# Designing a nanobody against a dinitrogenase cofactor biosynthesis protein

The surface this nanobody covers is a stretch of beta strands rich in leucine and valine, bordered by loops and helices that carry acidic side chains. It belongs to a dinitrogenase iron-molybdenum cofactor biosynthesis domain-containing protein.

Target sequence: MIKVAFFTNDLKTIDAHFGSSEQFMVYDVDTNGSTLLGVVLTGEERTEGRVALLQEEGIDMLYCIEIGPAAAAKVVNSKIFPMKYKTAVSIEEELEKLSTMLGSNPPPFIQKIIEKRG

Starting nanobody: EVQLVESGGGLVQPGGSLTLSCAASGFTFSNYMMAWYRQAPGKKRELVAFILPNGQTVYMDSVKGRFTISRDNAKNSVYLQMNSLRAEDTAVYYCAAQRPHGLGVSWGQGTLVTVSS

The two are predicted to dock like this:
């Protein structure tokens, strides 16, 4: 089971930049599916504050449209894997893909997340 | 001190309607995400709907189109309009207030909704 954050303005698609999004949705994901845990509001937090919010909730992966190189480095240094997309994609579709991947052939970085959680 | 008081629960027939209310105090209501959860006997408490400070809403699939969450920031209140009720909607319904910067939740005492012919 892994915990993932989706940076989203519309609560339906991955359509928001890490640095400017007003919120992120949090899900637990395993091989059987996903469960919405809630939404975390970012308020006026800048990069370090946003990373602190992710760490407080135990986020393993985040999804966004864009993240700057300095912010990405801080996220990775906090043991959180950032996934970025060129265009908005469906959160529901990405959750299904992740759940399926966890049950079949997870890539090495996801295997490390699973081992870390242990 | 966060306080949440639910009201409006009761016995209703299948297909009927009911409106739940939750009066909130002890925090800056307009900054909090508010939610309704429910717990049927022998089951885990589950999210029904939530509403962000900006008015955006999320619903569990089984209640979409039947339930409507709303908030009135002037009255520090959140509501759940439940239409087309079914037996499987029978549960204790809890109002919840989520802190703006985390997943921590404060709970009300709950109000019982029974859907039975």
């Amino acid at each position: 089971m892994i915990k993932v954050a989706f940076f989203t303005n519309d609560l339906k698609t991955i359509d928001a930049h890490f640095g400017s999004s007003e919120q992120f949705m949090v899900y637990d994901v395993d091989t059987n599916g996903s469960t919405l845990l809630g939404v975390v509001l970012t308020g006026e937090e800048r990069t370090e504050g946003r990373v602190a919010l992710l760490q407080e909730e135990g986020i393993d992966m985040l999804y966004c449209i864009e993240i700057g190189p300095a912010a990405a480095a801080k996220v990775v240094n906090s043991k959180i894997f950032p996934m970025k997309y060129k265009t908005a994609v469906s959160i529901e579709e990405e959750l299904e893909k992740l759940s399926t991947m966890l049950g079949s052939n997870p890539p090495p970085f996801i295997q490390k997340i699973i081992e870390k959680r242990g | 001190e966060v306080q949440l008081v639910e009201s409006g629960g009761g016995l209703v027939q299948p297909g009927g309607s009911l409106t739940l209310s939750c009066a909130a105090s002890g925090f800056t209501f307009s900054n909090y995400m508010m939610a309704w959860y429910r717990q049927a006997p022998g089951k885990k408490r589950e999210l029904v709907a939530f509403i962000l400070p900006n008015g955006q809403t999320v619903y569990m699939d089984s209640v979409k189109g039947r339930f409507t969450i709303s908030r009135d920031n002037a009255k520090n209140s959140v509501y759940l309009q439940m239409n087309s009720l079914r037996a499987e909607d029978t549960a204790v319904y809890y109002c919840a207030a989520q802190r703006p910067h985390g997943l921590g939740v404060s709970w009300g005492q709950g109000t019982l909704v029974t859907v039975s012919s």

All structures and binding changes here are computed, and none has been confirmed by measurement. Residues are numbered sequentially along each chain, not by an antibody scheme. Each design makes substitutions in the best design so far and is compared with it.

1. What do Leu52Ile and Pro53Met do in the binder's CDR2 loop? Prediction: affinity decreases. Leu52 lies against target Leu11 and Val39, whereas isoleucine, which branches nearer the backbone, keeps only Leu11. Methionine preserves proline's contact with target Leu41, but binder Phe50 loses target Leu36.

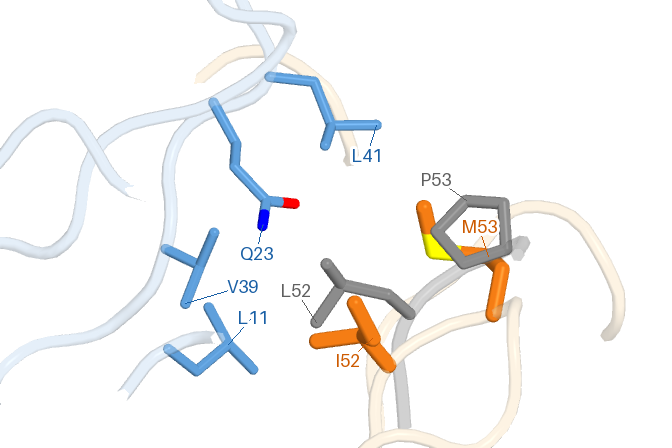
Leu52Ile and Pro53Met, with old side chains gray, new ones orange, and target Leu11, Val39 and Leu41 blue. Throughout, dashed lines are the polar contacts of just the one model drawn; the discussion ignores those that don't recur across predictions.

2. How does Gln56Arg in CDR2 fare with Leu103Thr in CDR3? Prediction: the pair is computed to be unfavorable. Leu103 nestles among target Val26, Leu37, Gly38, Val40 and Glu57, while the smaller threonine reaches only Glu57. Arg56 trades glutamine's contacts with target Asn9 and Leu11 for Asp10, and binder Pro100 loses its backbone hydrogen bond to target Leu41.

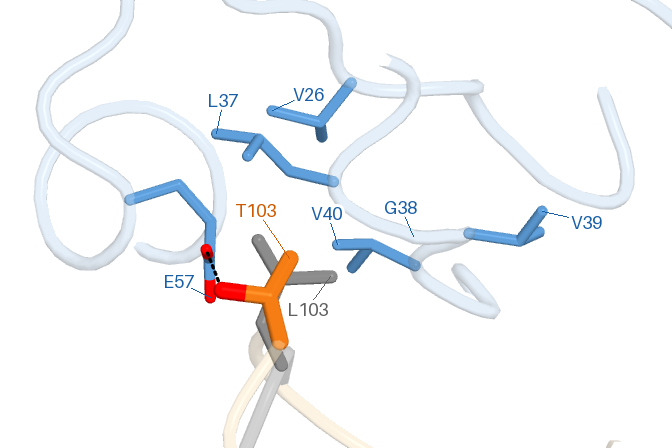
Leu103Thr beside target Val26, Leu37, Val40 and Glu57.

3. What about Met33Gln in CDR1 with Gly102Asn in CDR3? Prediction: affinity increases, and both substitutions carry forward. Gln33 keeps methionine's contact with target Val39, hydrogen-bonds to its backbone and reaches Leu41. Asn102, like glycine, only grazes the target. Binder Gln56 also gains a hydrogen bond to target Gln23, so the benefit may have several sources.

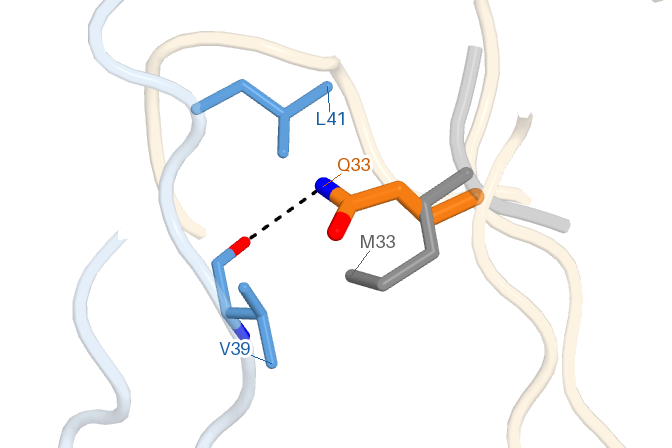
Met33Gln with target Val39 and Leu41.

4. What follows from Gln56Glu with His101Arg in CDR3? Prediction: the pair is strongly damaging. Arg101 retains histidine's hydrogen bond to the target Leu41 backbone and adds a salt bridge to Glu45. Binder Glu56, however, loses the hydrogen bonds to target Gln23 and the Asn9 backbone, plausibly because glutamate lacks glutamine's donor group.

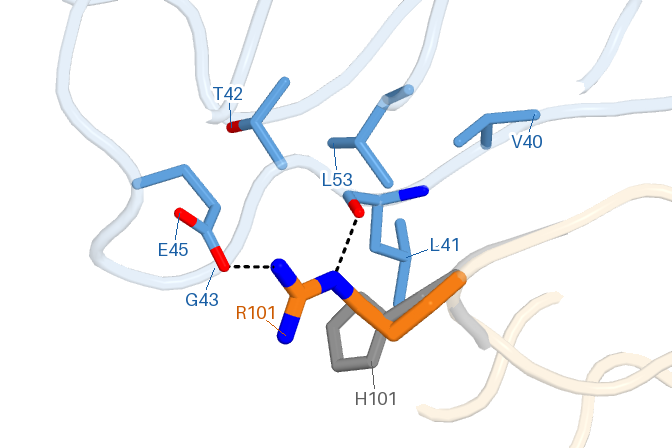
His101Arg near target Leu41, Thr42 and Glu45.

5. How does CDR2 respond to Leu52Phe and Gln56Arg? Prediction: affinity decreases sharply. The original residues both touch target Leu11, and larger ones may crowd that spot. The complex cannot be modelled reliably, so the new contacts are unknown.

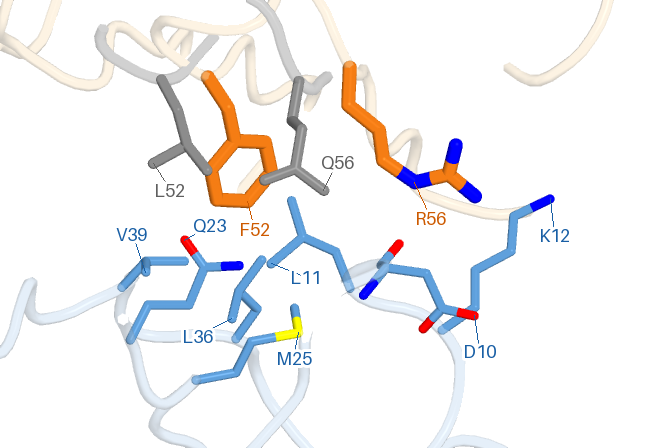
Leu52Phe and Gln56Arg with target Asp10, Leu11, Gln23 and Val39.

6. What happens with Leu52Arg and, in CDR3, Gln98Leu? Prediction: this design is computed to be highly unfavorable. No dependable binding arrangement emerges. Arginine would bring charge to the hydrophobic target residues Leu11 and Val39, and leucine's side chain cannot reproduce Gln98's hydrogen bond to the Val39 backbone.

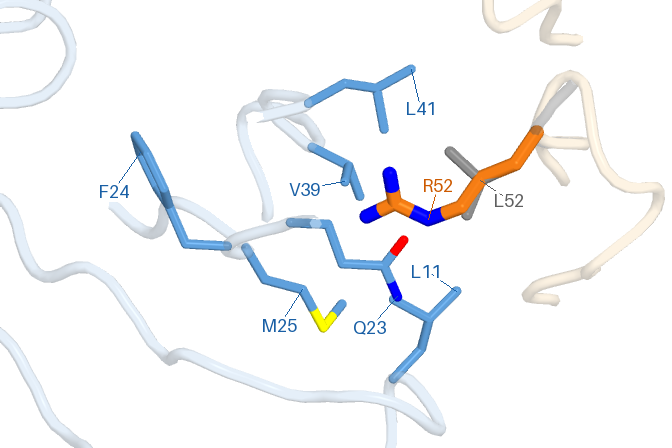
Leu52Arg laid onto the earlier design's pose, near target Leu11 and Val39.

7. Where do Pro53Val and Gln56Glu lead? Prediction: affinity decreases greatly. Valine only brushes target Leu41, where proline sat closely. Binder Glu56 again lacks glutamine's hydrogen bonds and scarcely reaches target Asn9 and Leu11.

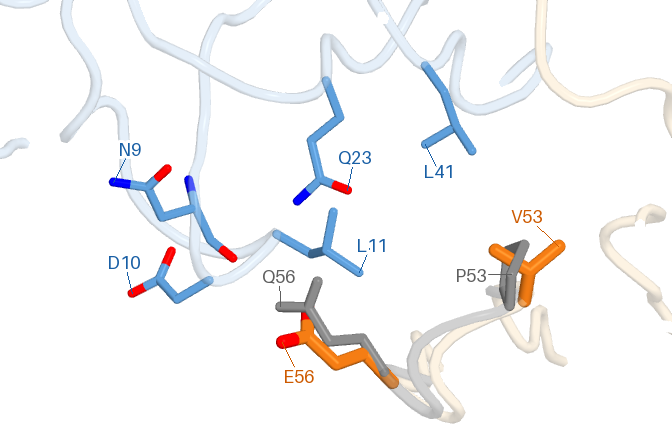
Pro53Val and Gln56Glu with target Asn9, Leu11, Gln23 and Leu41.

8. What if Gln56Glu comes with Val105Pro in CDR3? Prediction: the combination is severely damaging. Binder Val105 has no lasting target contact, though proline could distort its loop. The new design's placement is uncertain, but the repeated losses with Gln56Glu cast suspicion on that substitution.

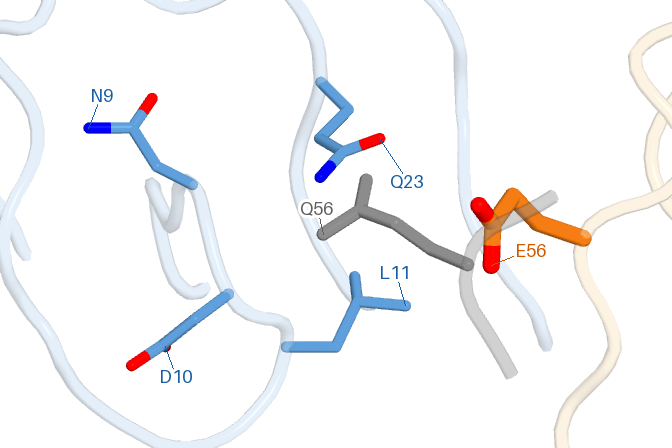
Gln56Glu beside target Asn9, Asp10, Leu11 and Gln23.

9. How does His101Arg do alongside Gly104His? Prediction: the pair is advantageous, and both are kept. Arg101 hydrogen-bonds to the target backbone at Thr42 as well as at Leu41, histidine's partner, and forms a salt bridge with Glu45. Position 104 makes no persistent contact before or after. A long, positive side chain seems to suit this acidic loop, suggesting that Gln56Glu was the liability in design 4, although His104 may contribute indirectly.

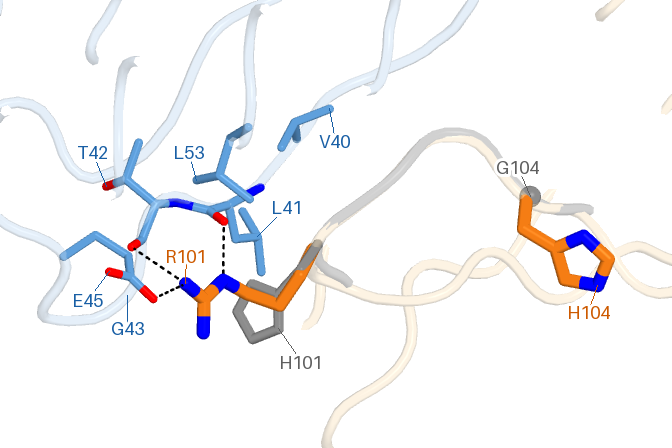
His101Arg and Gly104His with target Leu41, Thr42 and Glu45.

10. What is the effect of Pro100Leu and Asn102Phe in CDR3? Prediction: affinity decreases steeply. In the best design so far, Asn102 hydrogen-bonds to target Glu56, which phenylalanine can only lean against. Leu100 retains proline's contacts with target Leu41, but binder Gln98 shifts its hydrogen bond from target Val39 to Leu37, hinting at a rearranged loop.

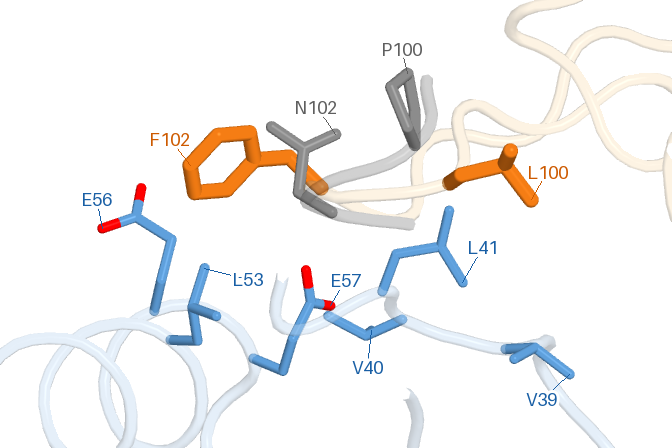
Pro100Leu and Asn102Phe near target Leu41 and Glu56.

11. How do Arg101Ser and Asn102Gln compare? Prediction: they are computed to be unfavorable. The short, neutral serine gives up the salt bridge to target Glu45 and the backbone hydrogen bonds to Leu41 and Thr42. Glutamine keeps asparagine's amide, yet misses the bond to target Glu56.

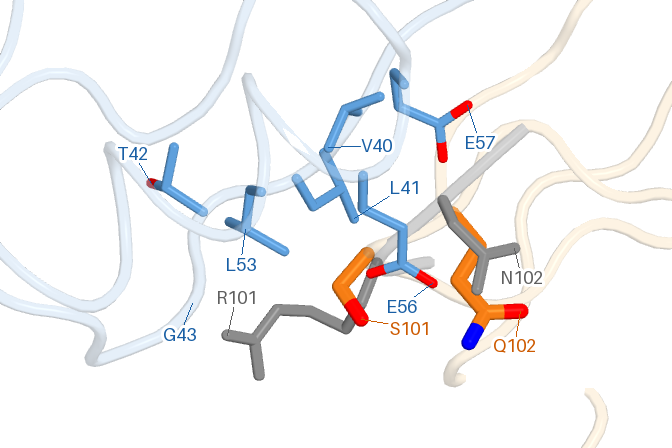
Arg101Ser and Asn102Gln with target Leu41, Thr42 and Glu56.

12. What comes of Ser30Lys and the reversion Gln33Met in CDR1? Prediction: affinity increases, making this the best design so far. Met33 keeps target Leu41 but loses glutamine's contacts with Val39, while binder Phe50 gains target Gly38. Neither residue at 30 touches the target consistently, so the contacts do not readily explain the gain. Lysine's charge may complement the acidic surface from a distance.

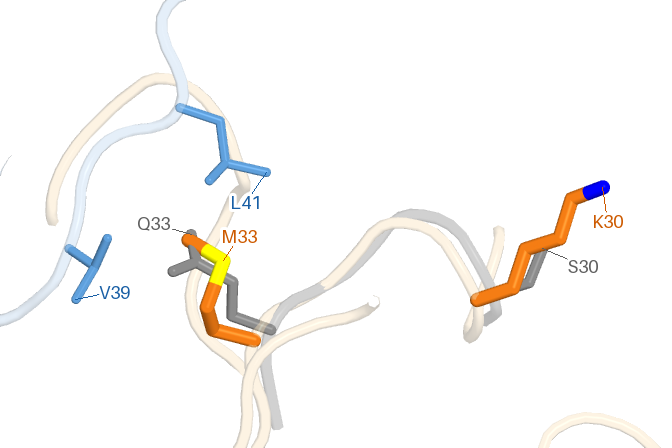
Ser30Lys and Gln33Met with target Val39 and Leu41.

13. What do Gln56Asp and Leu103Phe bring? Prediction: they are highly damaging. The binder cannot be placed with confidence, so explanations are tentative. Aspartate lacks the amide that engages target Asn9 and Gln23, and phenylalanine may be too bulky for leucine's niche by target Val26 and Val40.

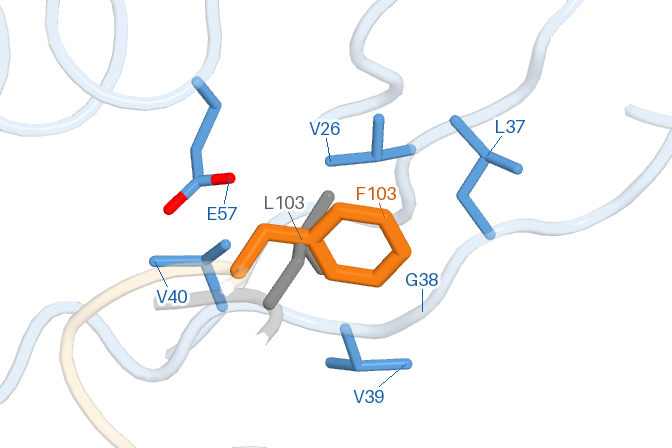
Leu103Phe among target Val26, Leu37, Val40 and Glu57.

14. How does the binder take Leu52Gly with Arg101Lys? Prediction: affinity decreases markedly. Glycine has no side chain to cover target Leu11 and Val39. Lysine preserves the salt bridge to target Glu45 and the bond to Thr42, but not the one to Leu41. Binder Asn102 also lets go of target Glu56.

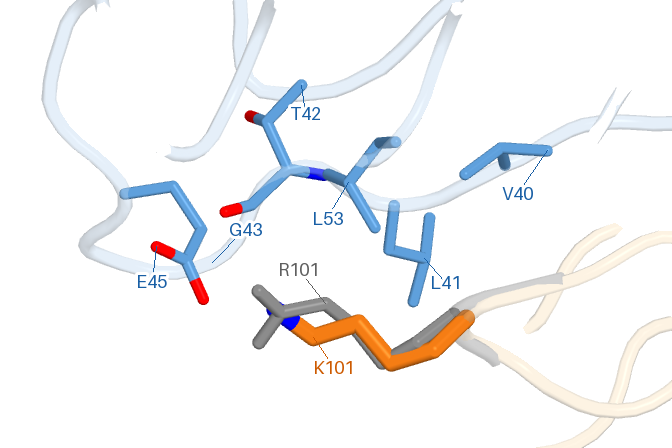
Arg101Lys beside target Leu41, Thr42 and Glu45.

15. And Leu52Ala with Gln98Leu? Prediction: the result is computed to be very unfavorable. Alanine falls short of target Leu11 and Val39. Leu98 exchanges the hydrogen bond to the target Val39 backbone for contacts with Leu36, Leu37 and Gly38. The whole binder shifts, and its new hydrogen bonds elsewhere apparently do not compensate.

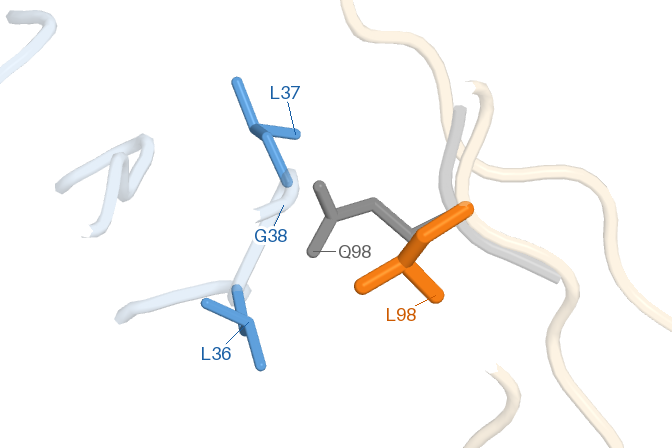
Gln98Leu near target Leu36, Leu37 and Gly38, with the old binder laid onto the new pose.

16. What results from Gln56Arg plus Arg101Ser? Prediction: affinity decreases substantially. Both new side chains merely skim the target. Position 56 loses its hydrogen bonds to target Asn9 and Gln23, and position 101 its polar links to target Leu41, Thr42 and Glu45.

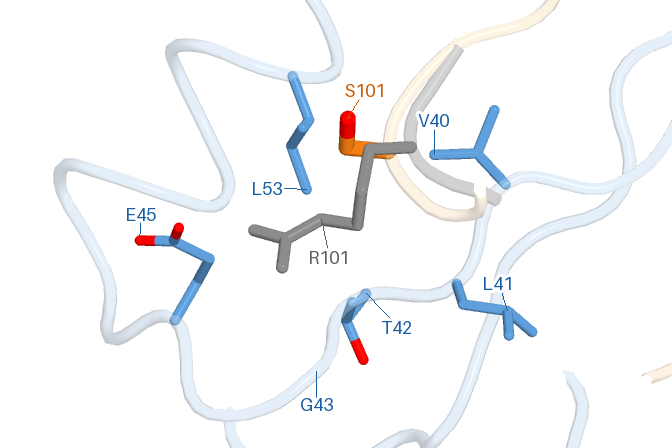
Arg101Ser with target Leu41, Thr42 and Glu45.

17. How do Pro53Trp and Leu103His turn out? Prediction: they are strongly damaging. No trustworthy pose is available. Tryptophan may overfill proline's place against target Leu41, while histidine would put a polar ring into leucine's largely hydrophobic niche.

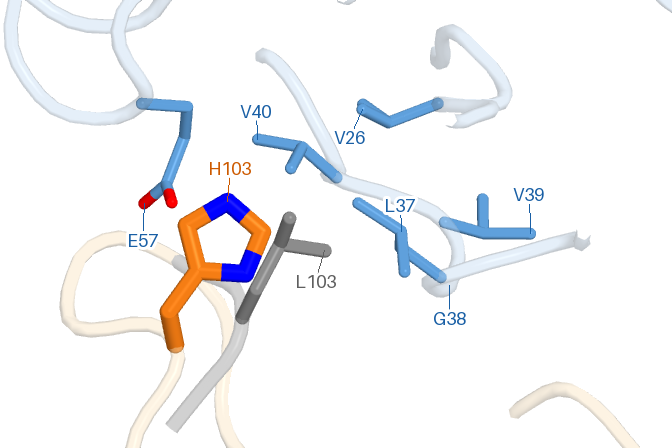
Leu103His laid onto the earlier design's pose, by target Val26, Leu37 and Val40.

18. What changes with Met33Ile and Leu52Asp? Prediction: there is a large decrease in affinity. Isoleucine still touches target Leu41, but aspartate abandons Leu11 and Val39, probably because charge suits them poorly. The binder moves, and its Gln56 loses the hydrogen bond to target Asn9.

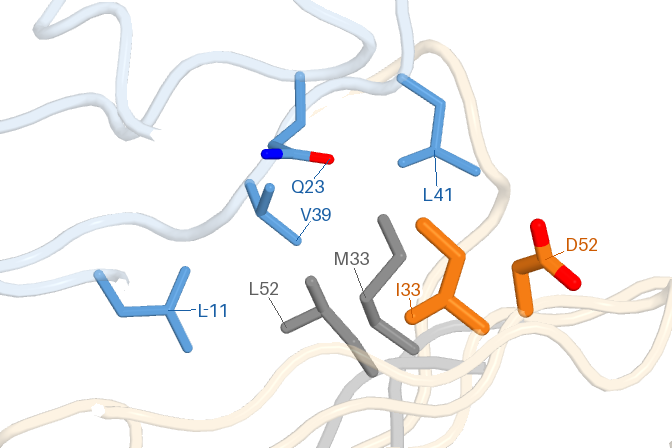
Met33Ile and Leu52Asp with target Leu11, Val39 and Leu41.

19. What about Phe50Asp in CDR2 with Pro100Leu? Prediction: the pair is computed to be strongly unfavorable. Phenylalanine's ring covers target Gly38 and Val39, which aspartate hardly reaches. Leu100 stays against target Leu41 but loses the backbone hydrogen bond. That bond survived in design 10, so leucine does not necessarily break it.

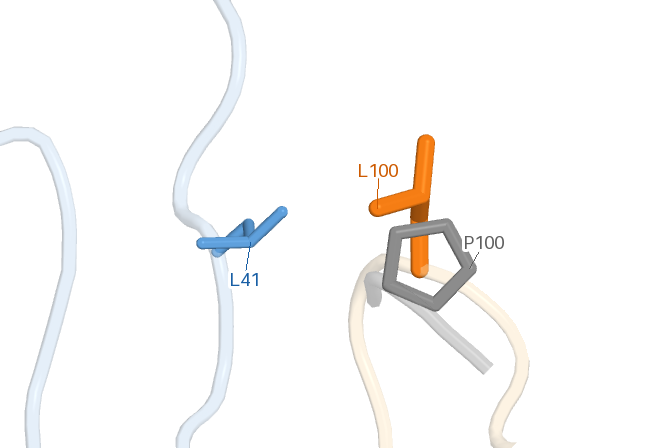
Pro100Leu beside target Leu41.

The best design overall is design 12, which carries Ser30Lys, His101Arg, Gly102Asn and Gly104His, with methionine restored at 33. Its predicted affinity is far above that of the starting nanobody, and its interface is modelled with confidence.

Final nanobody: EVQLVESGGGLVQPGGSLTLSCAASGFTFKNYMMAWYRQAPGKKRELVAFILPNGQTVYMDSVKGRFTISRDNAKNSVYLQMNSLRAEDTAVYYCAAQRPRNLHVSWGQGTLVTVSS

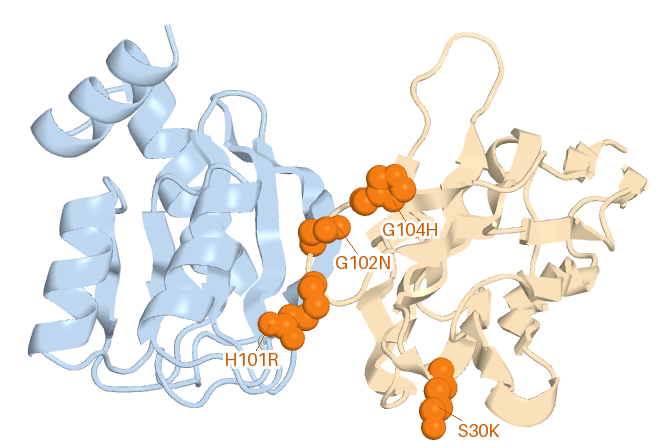
The final complex, with the target pale blue, the binder pale orange and side chains that differ from the start as orange spheres.

For this target, the predictions favor hydrophobic cover over the strands and nearby Leu11. Binder Phe50 and Leu52 lie over target Val39, Pro53 and Pro100 rest against target Leu41, and Leu103 fills the niche by target Val26 and Val40. Methionine and glutamine at binder position 33 each appear in an improved design.

Around that core, they favor hydrogen-bond donors of suitable length: binder Gln56 for target Asn9 and Gln23, binder Gln98 for the target Val39 backbone, and binder Asn102 for target Glu56. Arginine at 101 combines backbone hydrogen bonds with a charge that complements target Glu45.

They argue against charge at binder positions 50, 52 and 56, against shortening Arg101, and against replacing Leu52, Leu103 or either interface proline. Because the substitutions all came in pairs, these preferences for individual positions remain inferences.